The binder covers a surface of a response regulatory domain-containing protein from Desulfobotulus, where a largely hydrophobic strand runs beside a proline-rich loop and arginine-bearing helices. The binder is an antibody Fv whose residues are labelled heavy or light, with numbering sequential along each chain. All structures and effects on binding are a prediction model's estimates, presumably reasonable but never measured.

Target: MSPCLYILFADPNPHICQLLQRELRMLPCRALTFCTGYALMERIQQDTRKGTIPDLVVLDPDLADIRREDLLAALHMQLPATPLVLHSLHAGQRHRMDIPLPPLLIFMEKNSSSHIRIRRLIETRIQWQGDH

Starting design: VH: QVQLQQSGPELVRPGASVKMSCKASGYTITNYAMHWVKQRPGQALEWIGMIVYFLRLRTLNQKFRGKATLNVDKSSNTAYMQLSSLTSEDSAVYYCARSEYITSYWGQGTTLTVSS VL: DIQMTQSPASLSASVGETVTITCRASENISDFLTWYQQKQGKSPQLLVYNADNLEEGVPSRFSGSGSGTQFSLKINSLQPEDFGGYFCQHYDFDRYTFGGGTKLEVK

Structure prediction before any mutation:
């Protein structure tokens, strides 16, 4: 029996967090949402000490309490094997990216339909996990 | 140094299938998305689809569903695309590309000619 | 589906001239737009990413601008090596669309 997918979401807008939780309620996955980078990283540090690794992190990289570059570097350090979906309103600037982009990263434009595309991505992962 | 080396030109008959390859060097192909693109002579580029191995995700342009199949072989660090039921409309140059939002690497292209 | 309308389809200019190529997106795509150069028979080469960020090694006479639905690539003081094909691309997780391209030819 495959374990339930464990997914972390971070978005500064609590309405987006609620929307994402509603989209996933009928799926066999565990989804936690965070509104700050500090709260997200605190949870990751707790989980890592217990040997718990999320299967996916979906994040708006422009959280109010941490620079995008610092957040991405911290995530790569703590979760080197966890896929990361950047769910963002904008792509950003190169000169703020003097640290190499980590592997296992994809970019998704945030818009009125992106929550549906996130659900479809997770549905595909659930189906793959069942076959694996 | 990242490189994408594509297989050589193909000359095939209508109705056949072809499998072309894209071998990556300088990085681990399973850690990044791989895209496939079609370009007929004098025409614009056309996105075929992508494979994201670390998510076990394949996405195809609707136009290419049933036409193209995308795969990755981890042990050889190589991406593959198979095209089926070939017609003259499939005669084109096909590119593989690793595209991140701030970097882009393209293969040299594979020329496919479908001729009766 | 997002449509990318690129103009002009072809453009004649002399060395030393300044030219502008435009792309219009059918909906707001923020800054998720890339510009490529493609020489005859060659694979595309990245010029500008995220609408206005110049790729390393690309001459400073190239510049990108725009956001939302209107985007431009400007080439100041054309050089002989600048003639060839140019196109824009909207990129997103599972939505990739190319502009129709611009053929830049010597007058």
């Amino acid at each position: 029996m495959s374990p339930c997918l464990y997914i972390l979401f971070a978005d500064p807008n609590p309405h987006i967090c609620q929307l994402l939780q509603r989209e996933l309620r009928m799926l066999p996955c565990r989804a936690l949402t965070f509104c700050t980078g500090y709260a997200l990283m605190e949870r990751i540090q707790q989980d890592t000490r217990k040997g718990t690794i999320p299967d996916l992190v979906v994040l708006d990289p422009d959280l109010a309490d941490i620079r995008r570059e610092d957040l991405l570097a911290a995530l790569h350090m703590q979760l080197p094997a966890t896929p990361l979906v950047l769910h963002s309103l904008h792509a950003g600037q190169r000169h703020r990216m003097d640290i190499p982009l980590p592997p296992l990263l994809i970019f998704m434009e945030k818009n009125s339909s992106s929550h549906i595309r996130i659900r479809r991505l997770i549905e595909t992962r659930i189906q793959w996990q069942g076959d694996h | 140094q990242v490189q994408l080396q594509q297989s050589g030109p193909e000359l095939v008959r209508p109705g056949a299938s072809v499998k072309m390859s894209c071998k990556a060097s300088g990085y681990t192909i399973t850690n990044y998305a791989m895209h496939w693109v079609k370009q007929r002579p004098g025409q614009a580029l056309e996105w075929i689809g992508m494979i994201v191995y670390f998510l076990r995700l394949r996405t195809l342009n609707q136009k290419f569903r049933g036409k193209a199949t995308l795969n990755v072989d981890k042990s050889s660090n190589t991406a593959y695309m198979q095209l089926s039921s070939l017609t003259s409309e499939d005669s084109a140059v096909y590119y593989c590309a690793r595209s991140e939002y701030i970097t882009s690497y393209w293969g040299q292209g594979t020329t496919l000619t479908v001729s009766s | 589906d997002i449509q990318m309308t690129q103009s002009p389809a072809s453009l004649s200019a002399s060395v030393g001239e300044t030219v502008t190529i435009t792309c219009r997106a059918s909906e707001n795509i923020s800054d998720f737009l890339t510009w490529y150069q493609q020489k005859q028979g060659k694979s595309p080469q990245l010029l500008v990413y995220n609408a206005d960020n110049l790729e390393e090694g690309v001459p400073s006479r190239f510049s990108g601008s725009g956001s939302g639905t209107q985007f431009s690539l400007k080439i100041n003081s054309l050089q002989p090596e600048d003639f060839g094909g140019y196109f824009c691309q909207h990129y997103d997780f599972d939505r990739y669309t190319f502009g129709g391209g611009t053929k830049l030819e010597v007058k």

Each trial mutates the parent sequence, meaning the best design so far, and is compared with it.

## Trial 1: heavy 102, light 30 and 53

The mutations are heavy Ile102→Tyr, light Ser30→Thr and light Asn53→Ile. Ile102 touches target Leu101 and hydrogen-bonds through its backbone to target Arg94. Ser30 bonds to the target Leu89 backbone, and Asn53 grazes target Gly92 through Arg94.

Once these are in place, the binder is predicted to bind as before, and the parent sequence stays. Tyr102 contacts target Met97, Ile99 and Leu101, Thr30 keeps serine's bond, and Ile53 rests on target Arg94, with no evident net benefit.

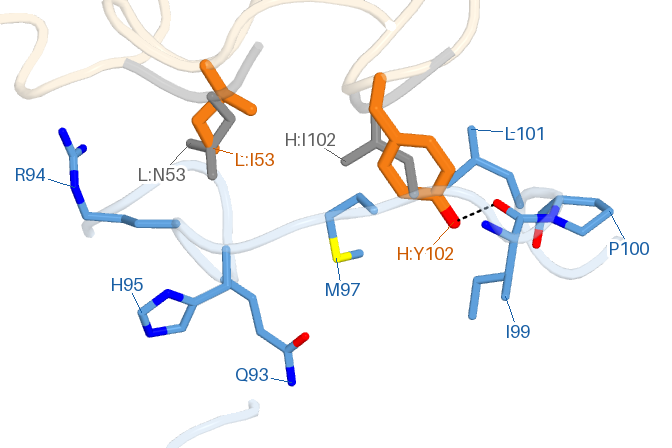
Heavy Ile102→Tyr and light Asn53→Ile near target Arg94, Met97 and Leu101, with old side chains gray, new ones orange and target residues blue. Dashes in these pictures mark polar contacts in a single prediction; a bond that most other predictions lack is treated as absent in the text.

## Trial 2: heavy 31

Heavy Asn31→Ala shortens a residue that lies against target Pro103 and Leu104 and shares a backbone-to-backbone hydrogen bond with the latter.

The predicted verdict is neutral, so Asn31 remains. Alanine loses the packing but keeps the bond, suggesting that the side chain contributes little.

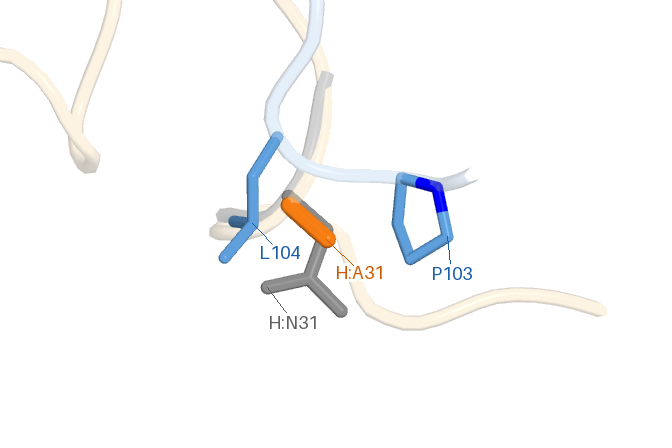
Heavy Asn31→Ala beside target Pro103 and Leu104.

## Trial 3: heavy 30 and 101, light 93

This trial combines heavy Thr30→Val, heavy Tyr101→Asn and light Phe93→Leu. Thr30 brushes target Leu104, and Tyr101 contacts target Ala91, Leu101 and Phe107. Phe93 sits against target Ile106, Met108 and Leu121, its backbone bonded to that of target Phe107.

Carrying all three, the binder forms a far weaker predicted interaction than the parent sequence, and they are dropped. No reliable pose emerges. Removing two aromatic rings from hydrophobic surface is a plausible cause, though neither change is isolated.

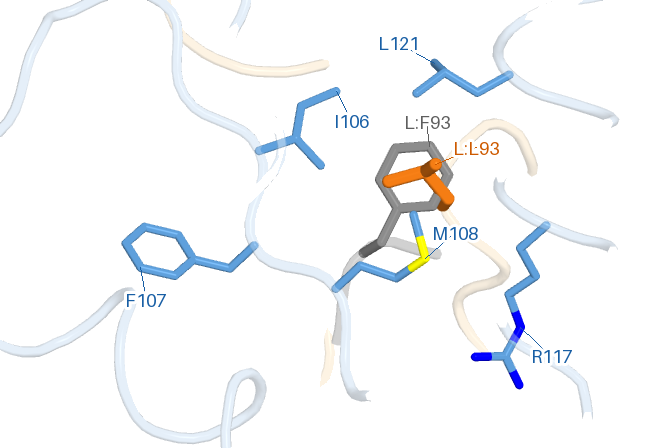
Light Phe93→Leu with target Ile106, Phe107, Met108 and Leu121.

## Trial 4: light 31, 32 and 53

The light chain takes Asp31→Asn, Phe32→Thr and Asn53→Ser. Asp31 touches target His90 and bonds to the target Ala91 backbone. Phe32 spans target Leu89, His90, Ala91, Phe107 and Glu109, while Asn53 skims target Gly92 through Arg94.

With these installed, the binder is expected to bind more loosely, and the parent sequence stands. Asn31 and Thr32 scarcely reach the target, and Ser53 makes no lasting contact. Threonine is probably too small to replace the ring, although the other mutations may contribute.

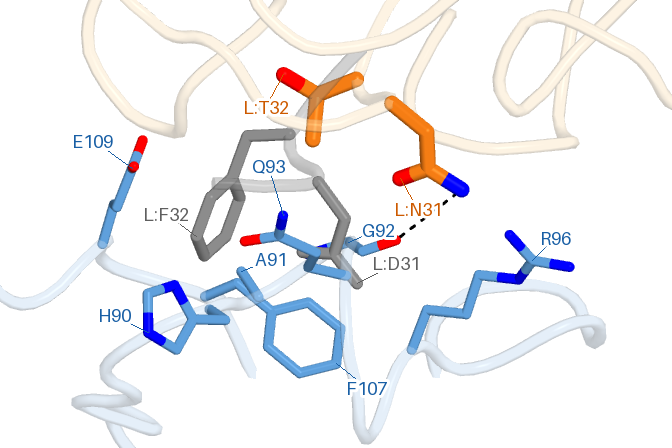
Light Phe32→Thr and Asp31→Asn near target His90, Ala91 and Phe107.

## Trial 5: heavy 102, light 53

Heavy Ile102→Gly accompanies light Asn53→Ser. Ile102 contacts target Arg94 and Leu101, and Asn53 lies at the fringe of target Gly92 through Arg94.

The computed verdict is a gain, and both enter the parent sequence. Gly102 has no stable target contact and Ser53 only brushes target Gln93, while the light Asp92 backbone gains a bond to target Arg117. Glycine may let the loops settle differently, but the contacts do not clearly explain the gain.

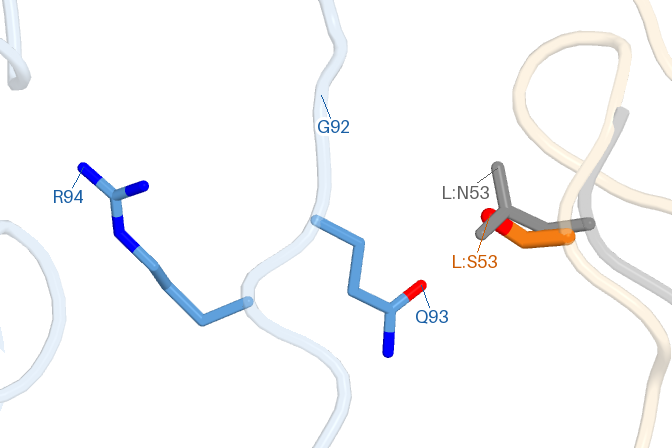
Light Asn53→Ser beside target Gly92, Gln93 and Arg94.

## Trial 6: heavy 54, light 56 and 94

The mutations are heavy Phe54→Leu, light Glu56→His and light Asp94→Glu. Phe54 covers target Pro83, Leu104 and Leu105, Glu56 has no regular target partner, and Asp94 forms a salt bridge with target Arg117.

This variant's modelled interaction is far weaker than that of the parent sequence, so it is discarded. Leu54 retains only target Leu104, His56 meets target Met97, and Glu94 hardly reaches target Arg117. Heavy Asn31 also loses its backbone bond to target Leu104, suggesting a loosened hold on the strand's beginning.

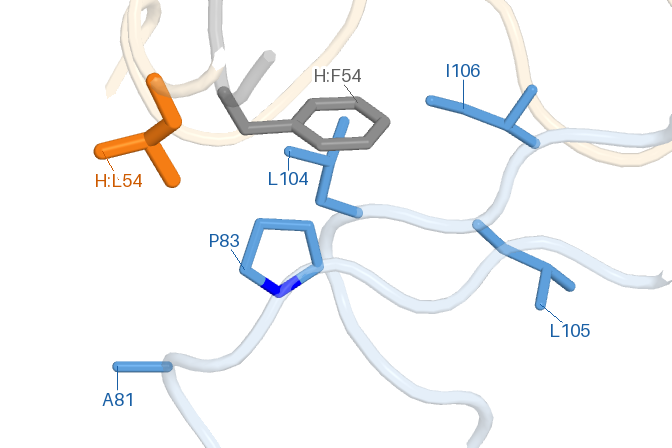
Heavy Phe54→Leu with target Pro83, Leu104 and Leu105.

## Trial 7: light 32 and 95

Light Phe32→Ile is paired with light Arg95→Glu. Phe32 contacts target His90, Ala91 and Glu109, and Arg95 lies against target Arg117 despite their like charges.

Once both are made, the binder is predicted to hold the target more loosely, and neither is kept. Both positions lose contact and the pose shifts. The charge reversal yields no salt bridge, and isoleucine probably lacks the ring's reach.

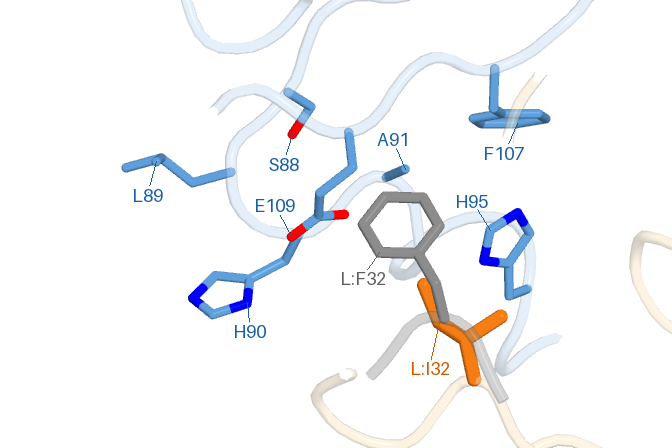
Light Phe32→Ile near target His90, Ala91 and Glu109.

## Trial 8: heavy 32, light 49

Heavy Tyr32→Asn comes with light Tyr49→Leu. Tyr32 rests on target Pro103, while Tyr49, in the framework, has no consistent target contact in this parent sequence.

The predicted verdict is a large loss, and both are dropped. Asn32 leaves the target, Leu49 grazes target Arg94, and heavy Asn31 again loses its backbone bond. Aromatic rings stack well on proline, so Tyr32 may hold this loop in position.

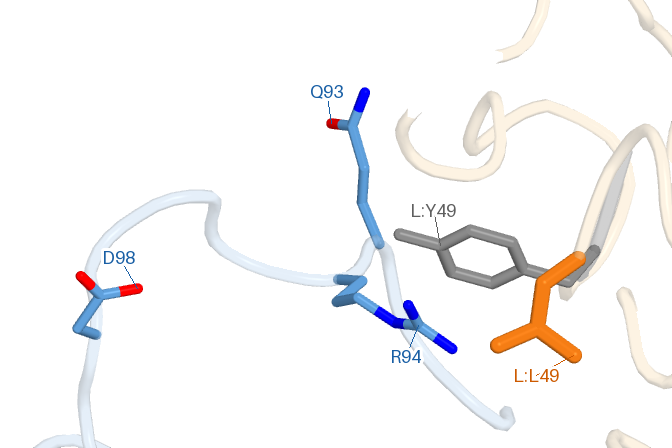
Light Tyr49→Leu near target Gln93, Arg94 and Asp98.

## Trial 9: light 49

Light Tyr49→Ala alone removes the same framework ring, which has no steady target partner.

Carrying it, the binder forms a predicted interaction that about matches that of the parent sequence, which is retained. Ala49 and light Ser53 now touch target Arg94. This ring appears dispensable, pointing to heavy Tyr32→Asn as the likelier cause of the previous loss.

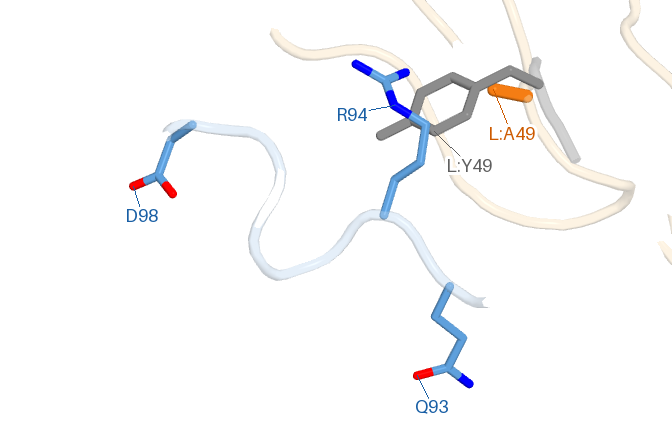
Light Tyr49→Ala near target Gln93, Arg94 and Asp98.

## Trial 10: heavy 57, light 30 and 32

This trial makes heavy Leu57→Phe, light Ser30→Asn and light Phe32→Trp. Leu57 currently lacks stable target contact, Ser30 hydrogen-bonds to target Leu89 and His90, and Phe32 touches target His90, Ala91 and Glu109.

With these in place, the binder is predicted to bind more tightly, and it becomes the parent sequence. Phe57 reaches target Leu121 and Thr124, Asn30 bonds to target Glu109, and Trp32 extends to target Phe107 and Met108. Larger rings probably bury more hydrophobic surface, but the credit cannot be divided.

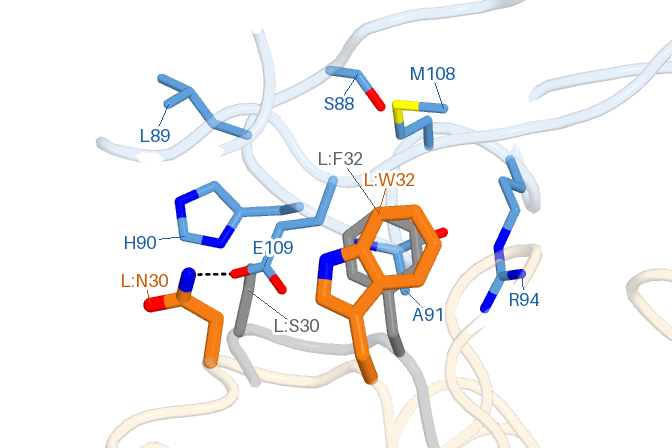
Light Phe32→Trp and Ser30→Asn with target His90, Ala91, Met108 and Glu109.

## Trial 11: heavy 54 and 101, light 50

The mutations are heavy Phe54→Val, heavy Tyr101→Trp and light Asn50→Ser. Phe54 covers target Pro83 and Leu104 through Ile106, and Tyr101 touches target Leu101 and Phe107. Asn50 contacts target Ala91 and Gly92.

The computed verdict is a large loss, and none carries forward. Trp101 and Ser50 bond to the target backbone at Ala91 and Gly92 respectively, but Val54 keeps only target Leu104, and heavy Asn31 loses its backbone bond. The resemblance to trial 6 suggests that shrinking heavy 54 is costly.

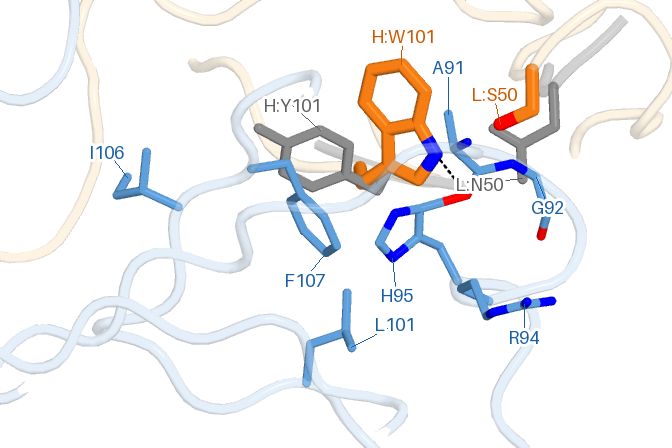
Heavy Tyr101→Trp and light Asn50→Ser near target Ala91, Gly92 and Phe107.

## Trial 12: light 50

Light Asn50→Leu replaces an amide that bonds to the target Ala91 backbone and touches target Gly92.

Carrying leucine, the binder forms a stronger predicted interaction than the parent sequence, and the mutation is kept. Leu50 itself makes no lasting target contact, but heavy Ile51 now meets target Trp128 and heavy Tyr53 bonds to target Asp131. The benefit seems indirect, perhaps because releasing one edge lets another settle closer.

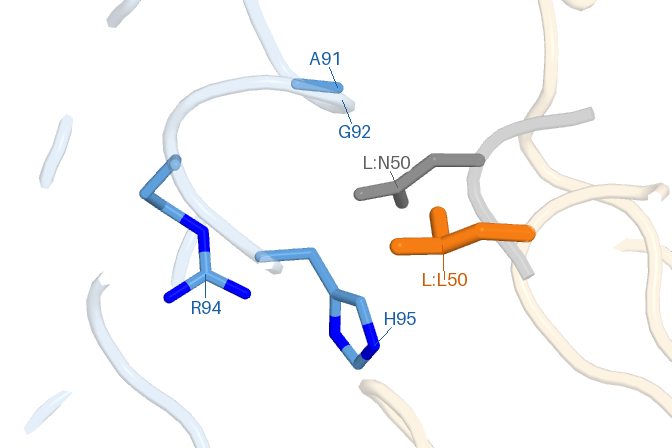
Light Asn50→Leu near target Ala91, Gly92 and Arg94.

## Trial 13: heavy 55

Heavy Leu55→Arg changes a residue lying against target Pro83 and Ile106.

Once arginine is introduced, the binder is expected to bind far more loosely, so leucine stays. The variant has no dependable pose. A long, charged side chain probably fits poorly on this nonpolar patch.

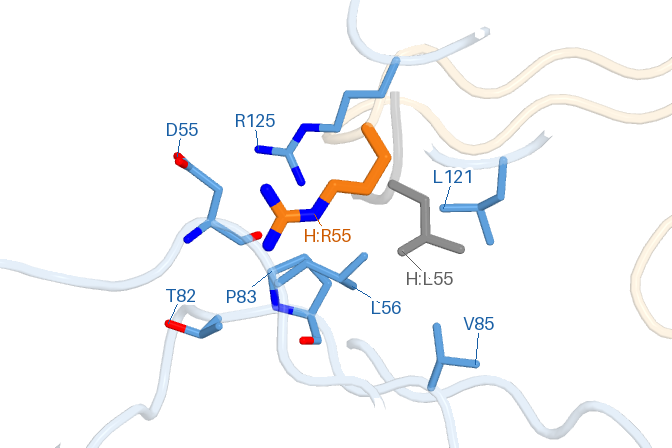
Heavy Leu55→Arg, laid onto the parent sequence's pose, near target Pro83, Val85, Leu121 and Arg125.

## Trial 14: light 94

Light Asp94→Glu lengthens the side chain that forms a salt bridge with target Arg117.

The predicted verdict is neutral, and aspartate remains. Glutamate preserves the bridge, suggesting that either acid serves and that this mutation alone is unlikely to explain the loss in trial 6.

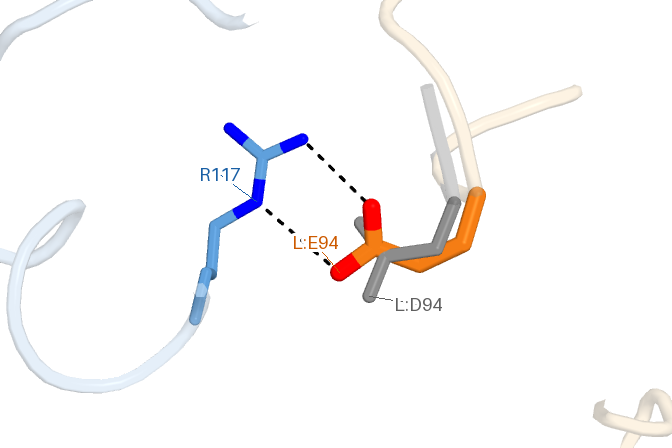
Light Asp94→Glu beside target Arg117.

## The resulting design

The overall best comes from trial 12 and is predicted to bind far better than the start, with a confidently modelled interface. It carries heavy Leu57→Phe and Ile102→Gly, plus light Ser30→Asn, Phe32→Trp, Asn50→Leu and Asn53→Ser.

Final design: VH: QVQLQQSGPELVRPGASVKMSCKASGYTITNYAMHWVKQRPGQALEWIGMIVYFLRFRTLNQKFRGKATLNVDKSSNTAYMQLSSLTSEDSAVYYCARSEYGTSYWGQGTTLTVSS VL: DIQMTQSPASLSASVGETVTITCRASENINDWLTWYQQKQGKSPQLLVYLADSLEEGVPSRFSGSGSGTQFSLKINSLQPEDFGGYFCQHYDFDRYTFGGGTKLEVK

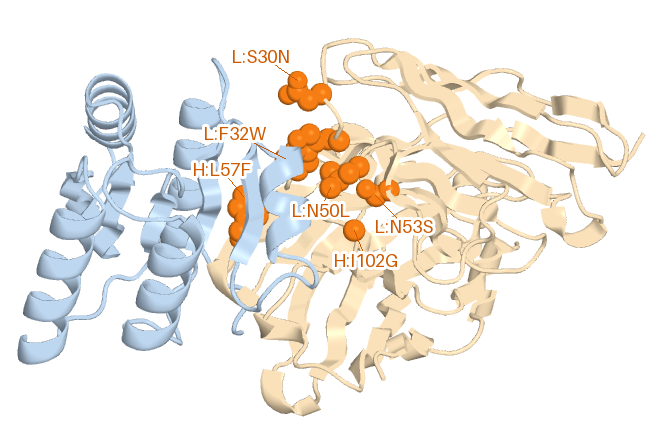
The whole final complex, with the target pale blue, the binder pale orange and side chains that differ from the start as orange spheres.

## What the predictions favor

The predictions favor aromatic coverage of the target's hydrophobic strand and its surroundings. Heavy Phe54 covers target Pro83 and Leu104 through Ile106, heavy Tyr101 and light Trp32 meet target Phe107, and light Phe93 and heavy Phe57 share target Leu121. Heavy Tyr32 rests on the proline loop. Support for each ring comes from combined mutations, so their individual weights are uncertain.

They also favor preserving the backbone bond from heavy 31 to target Leu104, whose disappearance accompanies three large predicted losses. Heavy 55 suits a nonpolar side chain, and either acid at light 94 can pair with target Arg117. Leucine is preferred to asparagine at light 50, while heavy 31 and light 49 tolerate alanine and heavy 102 needs no side chain. The changes to avoid are arginine at heavy 55 and smaller, nonaromatic replacements for the rings that carry the interface.